The target was the transcriptional regulator BetI from Bacillota.

Target sequence: MRKEEKTRLRREKIITAALFEFATKGYQGFVINELCKVDGISKGVLYHNFSGKSDLYLTCFQESFEKALAVFLGVEGQVPSLADYMERRHQFYQQYPEHSHIFFEAMIATPEELEADIAPQKAIFLDLNEQVCQKLISESKSYLFGLE

Starting binder sequence: MKKKKIEEFIEKLSEINPEFGEKFKKILEETIKDPSNLEENLKELQKLAKEVYESEKSEELVDNILRAFHDVLFP

Predicted complex (target, then binder):
Amino acid sequence: MRKEEKTRLRREKIITAALFEFATKGYQGFVINELCKVDGISKGVLYHNFSGKSDLYLTCFQESFEKALAVFLGVEGQVPSLADYMERRHQFYQQYPEHSHIFFEAMIATPEELEADIAPQKAIFLDLNEQVCQKLISESKSYLFGLE
Amino acid sequence: MKKKKIEEFIEKLSEINPEFGEKFKKILEETIKDPSNLEENLKELQKLAKEVYESEKSEELVDNILRAFHDVLFP
């Protein structure tokens, strides 16, 4: 196995373990040294890849955010109808339960020390919610008033 | 605070016409109770919005009805 591939696999293992711990305990309840009890994650390996709890959370969150938007916008990247958006939020929770917990914690109960780091993604999420609302209004008025 | 906001909106509709407030409240409650009926309840919501527009000639009120419904589902 090549050195670069081995390093990538170690990083992915840390992220997977952290996803579970963050999803289970939340940001505040997470203790980074608990990851060192997981097989194959030493303190040296952990701090080689991540500078601390906030770095690790933001890494897990960025992955969660990317997965969420991919599901919400679909293959074509189009703003969904209200009904489709409701179904896609449910699909996200079913396909990626750990990512879903982290995503919604970050969006709804943002860790105070991370607000500046998460604000850009929070703005994108809130804008998507507004676009779904505007699509509902536009389609409803077109359908009802003959502007099809 | 959000619960008070939707209750205030329902009261506003009822002041215009008690039937408007009642229909909106029923549509909302049925959707929350069983989200699988969302598409059918959206049709009822659009029908209500049309009735309100025919009565009040207010596009703003129609927009507010649709937005209030959206905001309850996606707080």
């Amino acid at each position: 196995m090549r050195k670069e591939e081995k390093t990538r696999l170690r990083r992915e293992k840390i992220i997977t373990a952290a996803l579970f711990e963050f999803a289970t305990k939340g940001y505040q309840g997470f203790v980074i040294n608990e990851l060192c009890k997981v097989d194959g994650i030493s303190k040296g390996v952990l701090y080689h890849n991540f500078s601390g709890k906030s770095d690790l959370y933001l890494t897990c969150f960025q992955e969660s955010f990317e997965k969420a938007l991919a599901v919400f916008l679909g293959v074509e990247g189009q703003v969904p109808s209200l009904a489709d958006y409701m179904e896609r939020r449910h699909q996200f929770y079913q396909q990626y339960p750990e990512h879903s917990h982290i995503f919604f914690e970050a969006m709804i109960a943002t860790p105070e020390e991370l607000e500046a780091d998460i604000a850009p993604q929070k703005a994108i999420f809130l804008d998507l919610n507004e676009q779904v609302c505007q699509k509902l209004i536009s389609e409803s008025k077109s359908y009802l008033f003959g502007l099809e | 605070m959000k619960k008070k906001k939707i209750e205030e909106f329902i009261e506003k509709l009822s002041e215009i016409n008690p039937e408007f407030g009642e229909k909106f409240k029923k549509i909302l409650e049925e959707t929350i109770k069983d989200p699988s009926n969302l598409e059918e309840n959206l049709k009822e919501l659009q029908k209500l919005a049309k009735e309100v527009y025919e009565s009040e000639k207010s596009e703003e009120l129609v927009d507010n009805i649709l937005r209030a419904f959206h905001d309850v589902l996606f707080p």

All structures and outcomes described here were predicted computationally, and none was tested experimentally.

## Round 1: Glu59→Gln

The first mutation, Glu59→Gln, replaced a residue in the binder's fourth helix that formed a salt bridge with target Lys141. The variant was predicted to bind worse than the starting design, which remained the parent sequence. It could not be placed reliably on the target. Glutamine keeps glutamate's size without its charge, so the charge probably mattered.

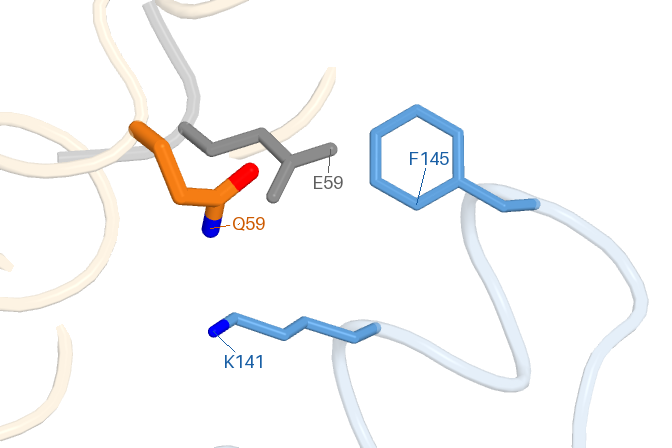
Glu59→Gln, with the old side chain in gray, the new one in orange, and target Lys141 and Phe145 in blue. The close-ups each come from a single predicted structure, whose polar contacts are dashed; the text counts only contacts that most of the models share.

## Round 2: Arg67→Asn

Binder Arg67, also in helix 4, formed a salt bridge with target Glu130 and lay against Cys133. Arg67→Asn was disfavored by the calculation and was dropped. The binding geometry became uncertain, plausibly because a short, neutral side chain could not replace the ion pair.

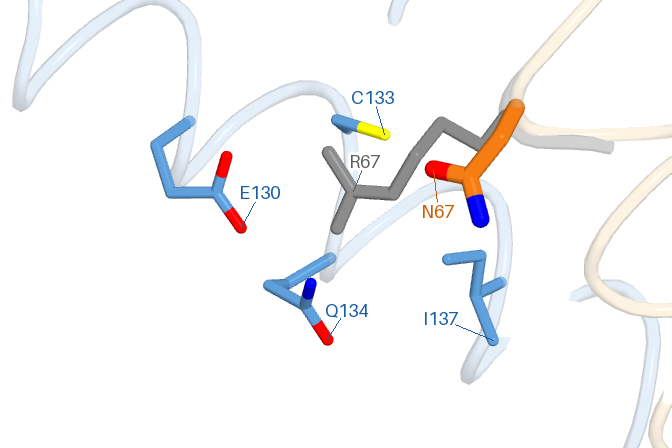
Arg67→Asn beside target Glu130, Cys133, Gln134 and Ile137.

## Round 3: Leu61→Phe and Arg67→Asn

Arg67→Asn was paired with Leu61→Phe, at a helix 4 position with no consistent target contact. This variant was a poorer predicted binder than the parent sequence and was discarded. No dependable complex emerged, suggesting that the phenylalanine did not make up for the missing bridge to target Glu130.

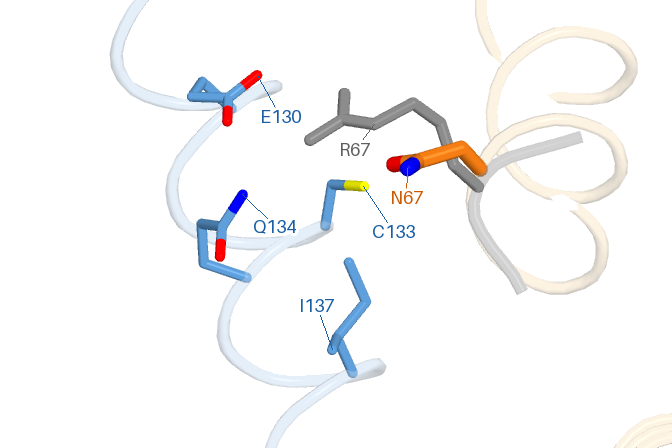
The Arg67→Asn site, with target Glu130, Cys133, Gln134 and Ile137.

## Round 4: Glu39→Asp and Arg67→Ala

Glu39→Asp shortened a helix 3 residue that only grazed target Ala83, while Arg67→Ala cut back the side chain reaching target Glu130 and Cys133. The pair was predicted to be deleterious and was not kept. Its interface was unresolved. Losing arginine was the likelier cause, although neither mutation was tested alone.

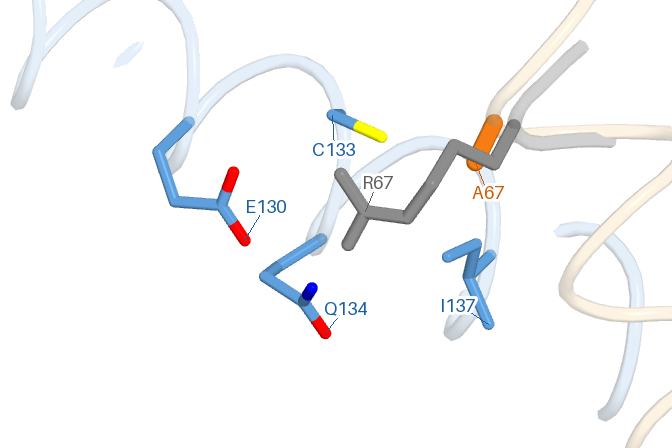
Arg67→Ala near target Glu130, Cys133, Gln134 and Ile137.

## Round 5: Phe74→Tyr

Phe74→Tyr added a hydroxyl to a ring in the binder's terminal loop that nestled among target Leu82, Tyr85, Met86 and Arg89. The mutation was predicted to be neutral, and the parent sequence stayed. Tyrosine touched only target Tyr85 and Arg89, and binder Leu38 and Leu42 lost contact with target Leu82. The site appeared to tolerate a more polar ring, though the contacts did not explain why these losses cost so little.

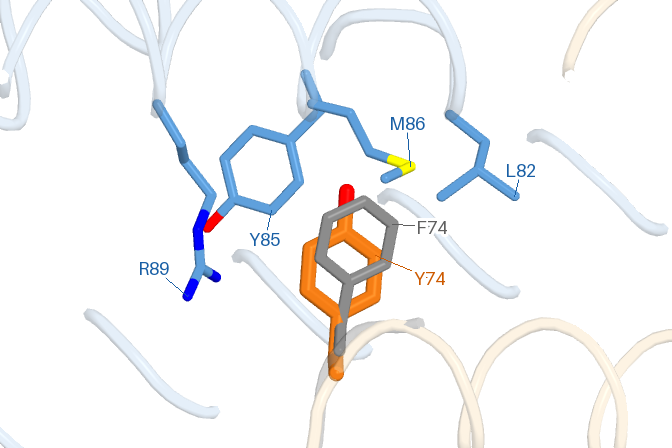
Phe74→Tyr among target Leu82, Tyr85, Met86 and Arg89.

## Round 6: Asp63→Tyr

Binder Asp63, one helical turn from Glu59, also formed a salt bridge with target Lys141. With Asp63→Tyr the design was predicted to bind worse, so aspartate was retained. The variant had no well-defined position on the target, which could reflect the lost charge, the added bulk or both.

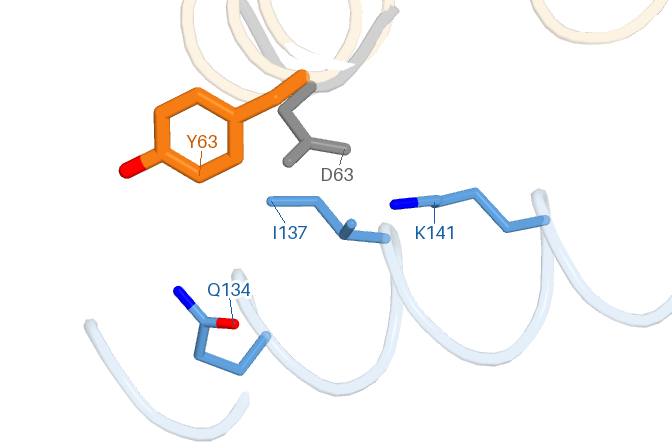
Asp63→Tyr superimposed on the parent complex, with target Gln134, Ile137 and Lys141.

## Round 7: Glu59→Ile

Glu59→Ile put a branched hydrocarbon in place of the other acid paired with target Lys141. The calculation disfavored it, and it was set aside. No trustworthy contacts could be assigned. Since polar and nonpolar replacements had both fared poorly, the negative charge was the likely requirement.

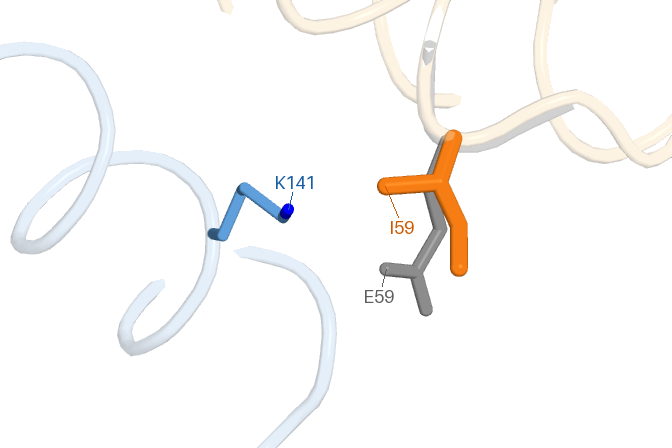
Glu59→Ile overlaid on the parent complex beside target Lys141.

## Round 8: Arg67→Phe

Arg67→Phe introduced an aromatic ring where arginine had met target Glu130 and Cys133. The result was a poorer predicted binder, which was not carried forward. Its placement was uncertain. A ring might cover the cysteine, but it offers no countercharge to the glutamate.

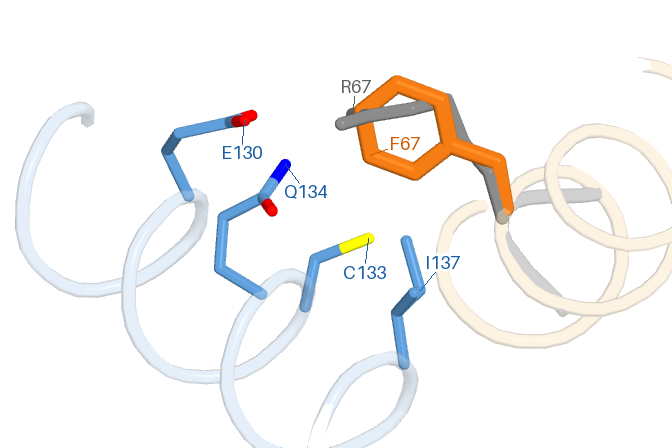
Arg67→Phe overlaid on the parent complex, with target Glu130, Cys133, Gln134 and Ile137.

## Round 9: Gln46→Met

In binder helix 3, Gln46 rested against target Ser140 and hydrogen-bonded to it. Gln46→Met was predicted to be deleterious, leaving the parent sequence unchanged. No clear binding mode was found, perhaps because methionine lacks the amide's capacity for hydrogen bonding.

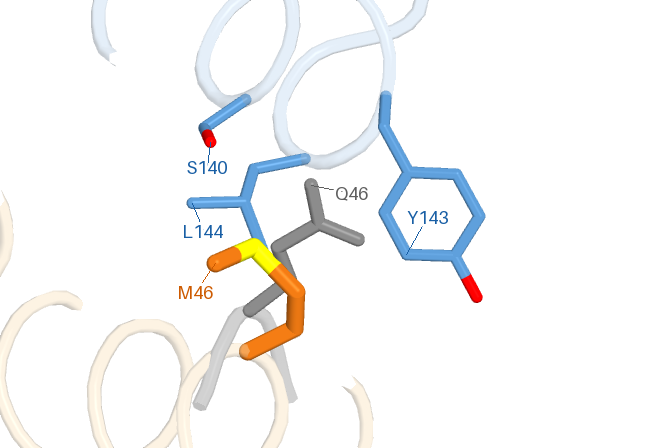
Gln46→Met near target Ser140, Tyr143 and Leu144.

## Round 10: Arg67→Met

Arg67→Met kept a long, flexible chain at the position touching target Glu130 and Cys133, but removed its charge. The variant was predicted to bind worse and was dropped. The complex could not be modelled with confidence, suggesting that imitating arginine's hydrocarbon stem was not enough.

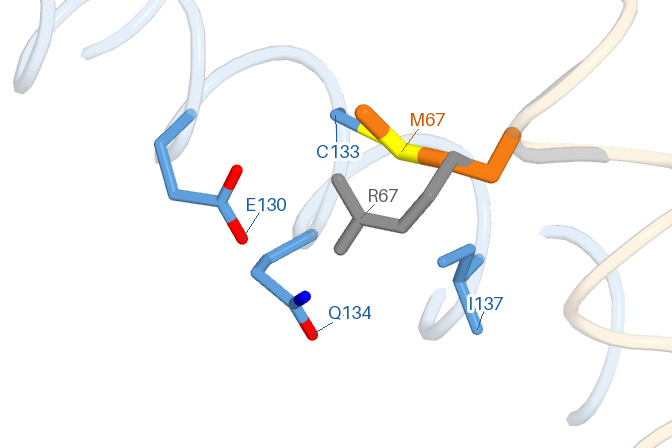
Arg67→Met superimposed on the parent complex, with target Glu130, Cys133, Gln134 and Ile137.

## Round 11: Leu66→Arg and Arg67→Gln

Leu66→Arg replaced a helix 4 residue lying against target Ile137 and Ser140, while Arg67→Gln neutralized the partner of target Glu130. The combination was disfavored by the calculation and discarded. It gave no reliable interface. Moving the positive charge by one residue may have both broken the salt bridge and disturbed nonpolar packing, but the effects could not be separated.

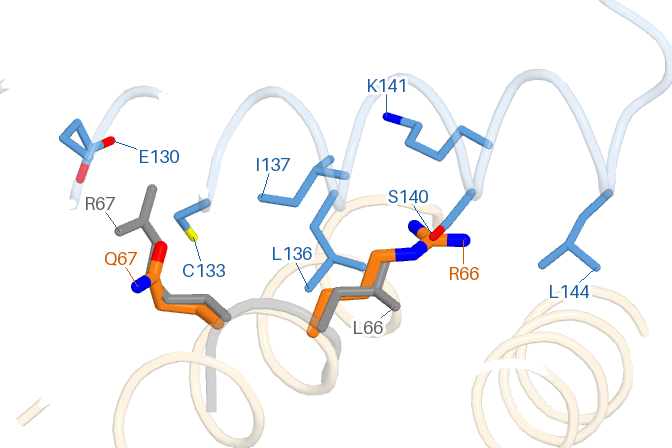
Leu66→Arg and Arg67→Gln overlaid on the parent complex, with target residues including Glu130, Cys133, Ile137 and Ser140.

## Round 12: Gln46→Tyr

Gln46→Tyr exchanged the amide bonded to target Ser140 for a phenol. This made a poorer predicted binder, and the parent sequence stood. The bound arrangement was uncertain. Tyrosine can form hydrogen bonds, but its rigid ring may have held the hydroxyl away from the serine.

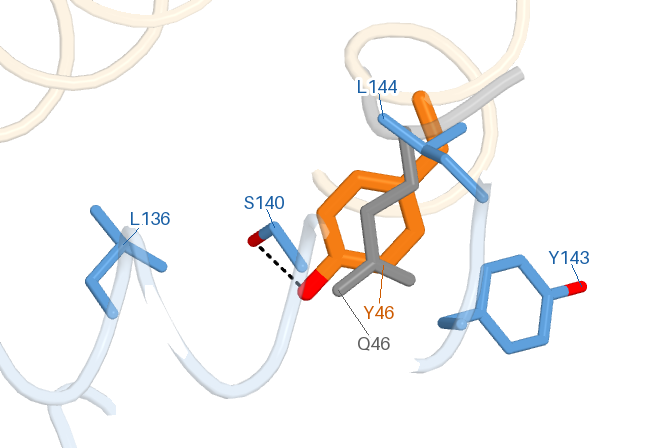
Gln46→Tyr with target Leu136, Ser140, Tyr143 and Leu144.

## Round 13: Arg67→Leu

Arg67→Leu substituted a compact hydrophobic residue for the one contacting target Glu130 and Cys133. It was predicted to be deleterious and was not adopted. The binder found no settled orientation, again consistent with a need for the salt bridge.

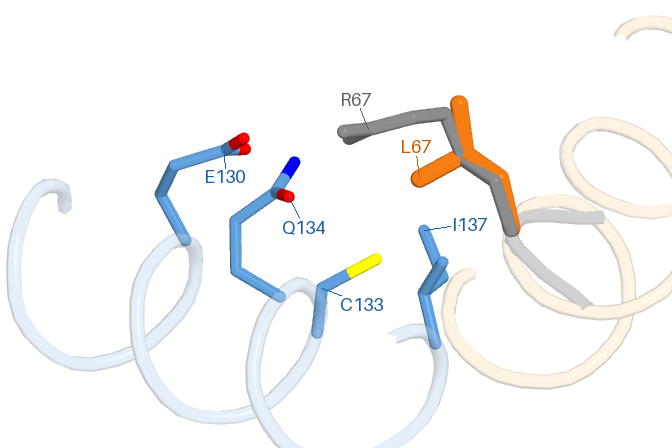
Arg67→Leu superimposed on the parent complex, with target Glu130, Cys133, Gln134 and Ile137.

## Round 14: Leu42→Met and Arg67→Lys

Leu42→Met altered a helix 3 contact with target Leu82, and Arg67→Lys changed the basic group facing target Glu130. The double mutant was predicted to bind worse and was dropped. Its contacts could not be established. Lysine may lack the reach or hydrogen-bonding geometry of arginine, although the methionine could also have been responsible.

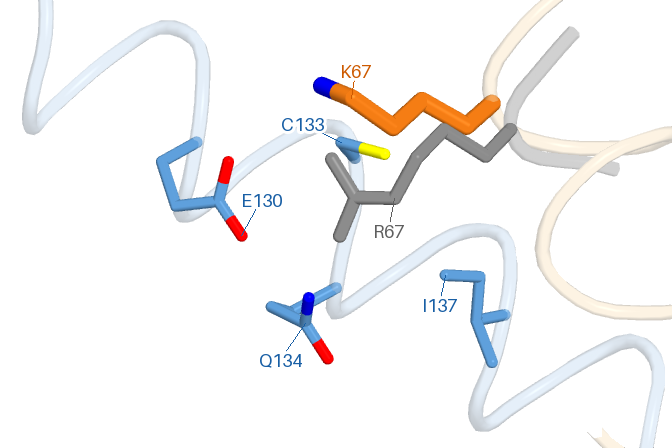
Arg67→Lys beside target Glu130, Cys133, Gln134 and Ile137.

## Round 15: Gln46→Arg

Gln46→Arg placed a longer, charged side chain where glutamine had touched and hydrogen-bonded to target Ser140. The variant was predicted to bind far better and became the parent sequence. Arginine preserved both interactions with the serine and also reached target Tyr143. Its advantage over methionine and tyrosine probably lay in combining flexibility with a strong hydrogen-bond donor, while being long enough to lie against the target's aromatic residue.

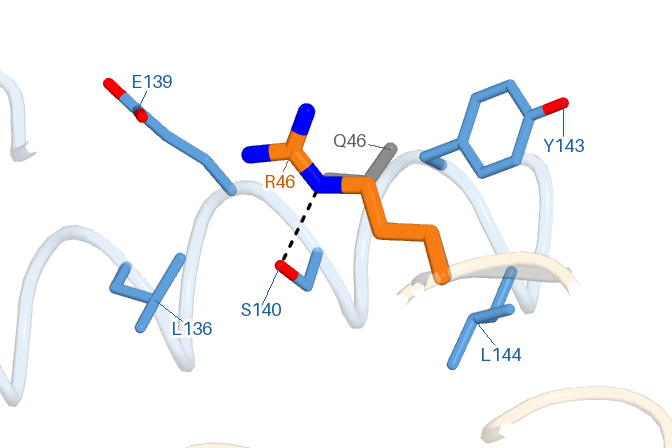
Gln46→Arg with target Leu136, Glu139, Ser140, Tyr143 and Leu144.

## Round 16: Arg67→Tyr

In the new parent sequence, Arg67 still bridged to target Glu130 and touched Cys133. Arg67→Tyr was strongly disfavored by the calculation and was not kept. No reliable complex was obtained, so binder Arg46 apparently could not compensate for losing this arginine.

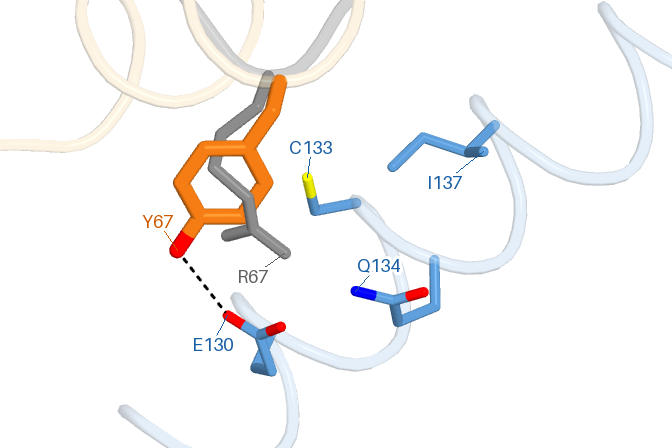
Arg67→Tyr near target Glu130, Cys133, Gln134 and Ile137.

## Round 17: His70→Phe

His70, in binder helix 4, sat among target Leu82, Asn129, Val132 and Cys133 and hydrogen-bonded to the Asn129 backbone. His70→Phe was predicted to be beneficial and joined Arg46 in the parent sequence. Phenylalanine gave up the hydrogen bond but kept those neighbors and added target Leu136. In this largely nonpolar pocket, a larger hydrophobic ring was probably worth more than the polar bond.

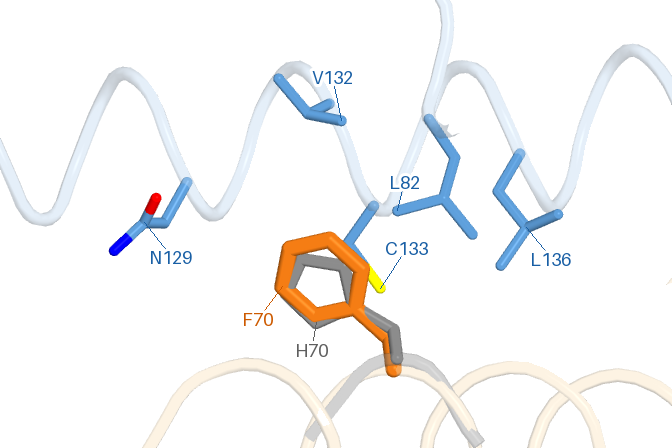
His70→Phe among target Leu82, Asn129, Val132, Cys133 and Leu136.

## Round 18: Lys3→Glu and Leu66→Phe

Lys3→Glu reversed a charge in helix 1 that had no persistent target contact, and Leu66→Phe enlarged the residue touching target Ile137 and Ser140. Together they gave a better predicted binder, and both were carried forward. Glu3 likewise made no lasting contact. Phe66 met target Leu136 and Ser140 but not Ile137, while binder Phe70 lost its contact with Leu136. Fuller packing by the new ring was a plausible cause, but neither mutation was isolated.

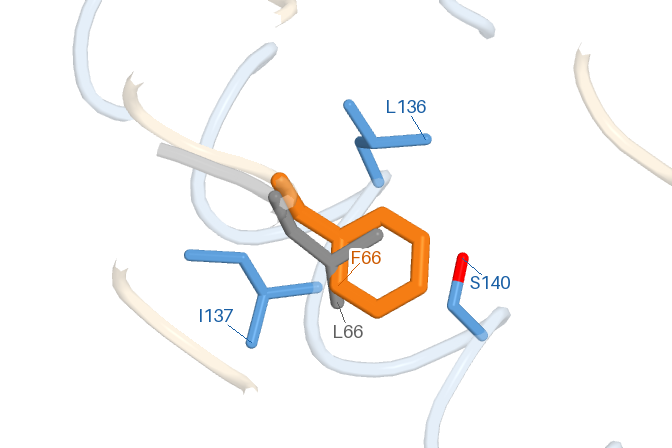
Leu66→Phe beside target Leu136, Ile137 and Ser140.

## Round 19: Ala49→Arg and Phe70→Ser

Ala49→Arg lengthened a helix 3 residue touching target Leu144, and Phe70→Ser removed the ring seated among target Leu82, Asn129, Val132 and Cys133. The variant was predicted to bind far worse and was discarded. Arg49 still touched Leu144, but Ser70 reached only Cys133. Binder Arg46 lost its hold on target Ser140 and binder Tyr53 left target Phe145, although binder Asp63 gained a contact with target Ile137. Emptying the pocket was a likely cause, but Arg49 may also have disturbed its helix 3 neighbors.

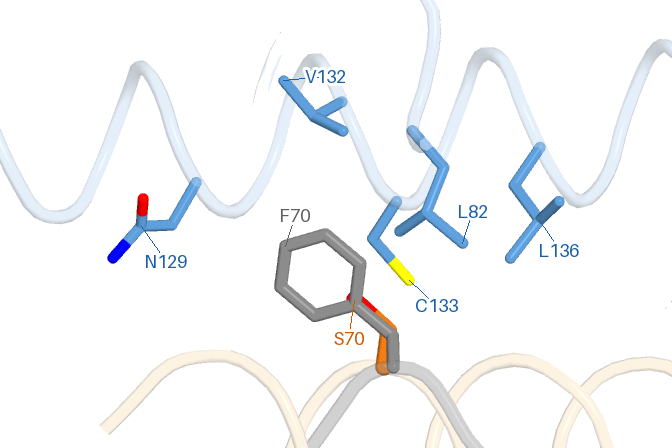
Phe70→Ser with target Leu82, Asn129, Val132, Cys133 and Leu136.

## The final design

The best design came from round 18 and carried Lys3→Glu, Gln46→Arg, Leu66→Phe and His70→Phe. It was predicted to bind far better than the starting design, with a confidently modelled interface.

Final binder sequence: MKEKKIEEFIEKLSEINPEFGEKFKKILEETIKDPSNLEENLKELRKLAKEVYESEKSEELVDNIFRAFFDVLFP

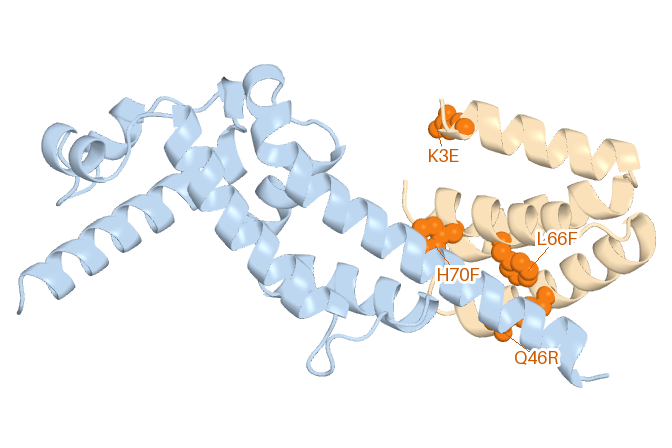
The final complex, with the target in pale blue, the binder in pale orange and the mutated side chains as orange spheres.

The predictions favored a hydrophobic center, with binder Phe70 in the pocket formed by target Leu82, Asn129, Val132 and Cys133. Binder Leu38, Leu42, Phe69, Leu73 and Phe74 also gathered around target Leu82, and tyrosine at position 74 brought no gain. Binder Phe66 against target Leu136 and Ser140 was favored, whereas Arg66 and Ser70 were disfavored, though each was tested only alongside another mutation.

Around that center, the calculation preferred specific polar partners: binder Arg46 against target Ser140 and Tyr143, binder Glu59 and Asp63 against target Lys141, and binder Arg67 against target Glu130. Every variant lacking Arg67 was a poorer predicted binder. On these predictions, a binder for BetI should keep both arginines, both acids and large nonpolar side chains at positions 66 and 70, and avoid methionine or tyrosine at position 46 and uncharged replacements at the salt bridges.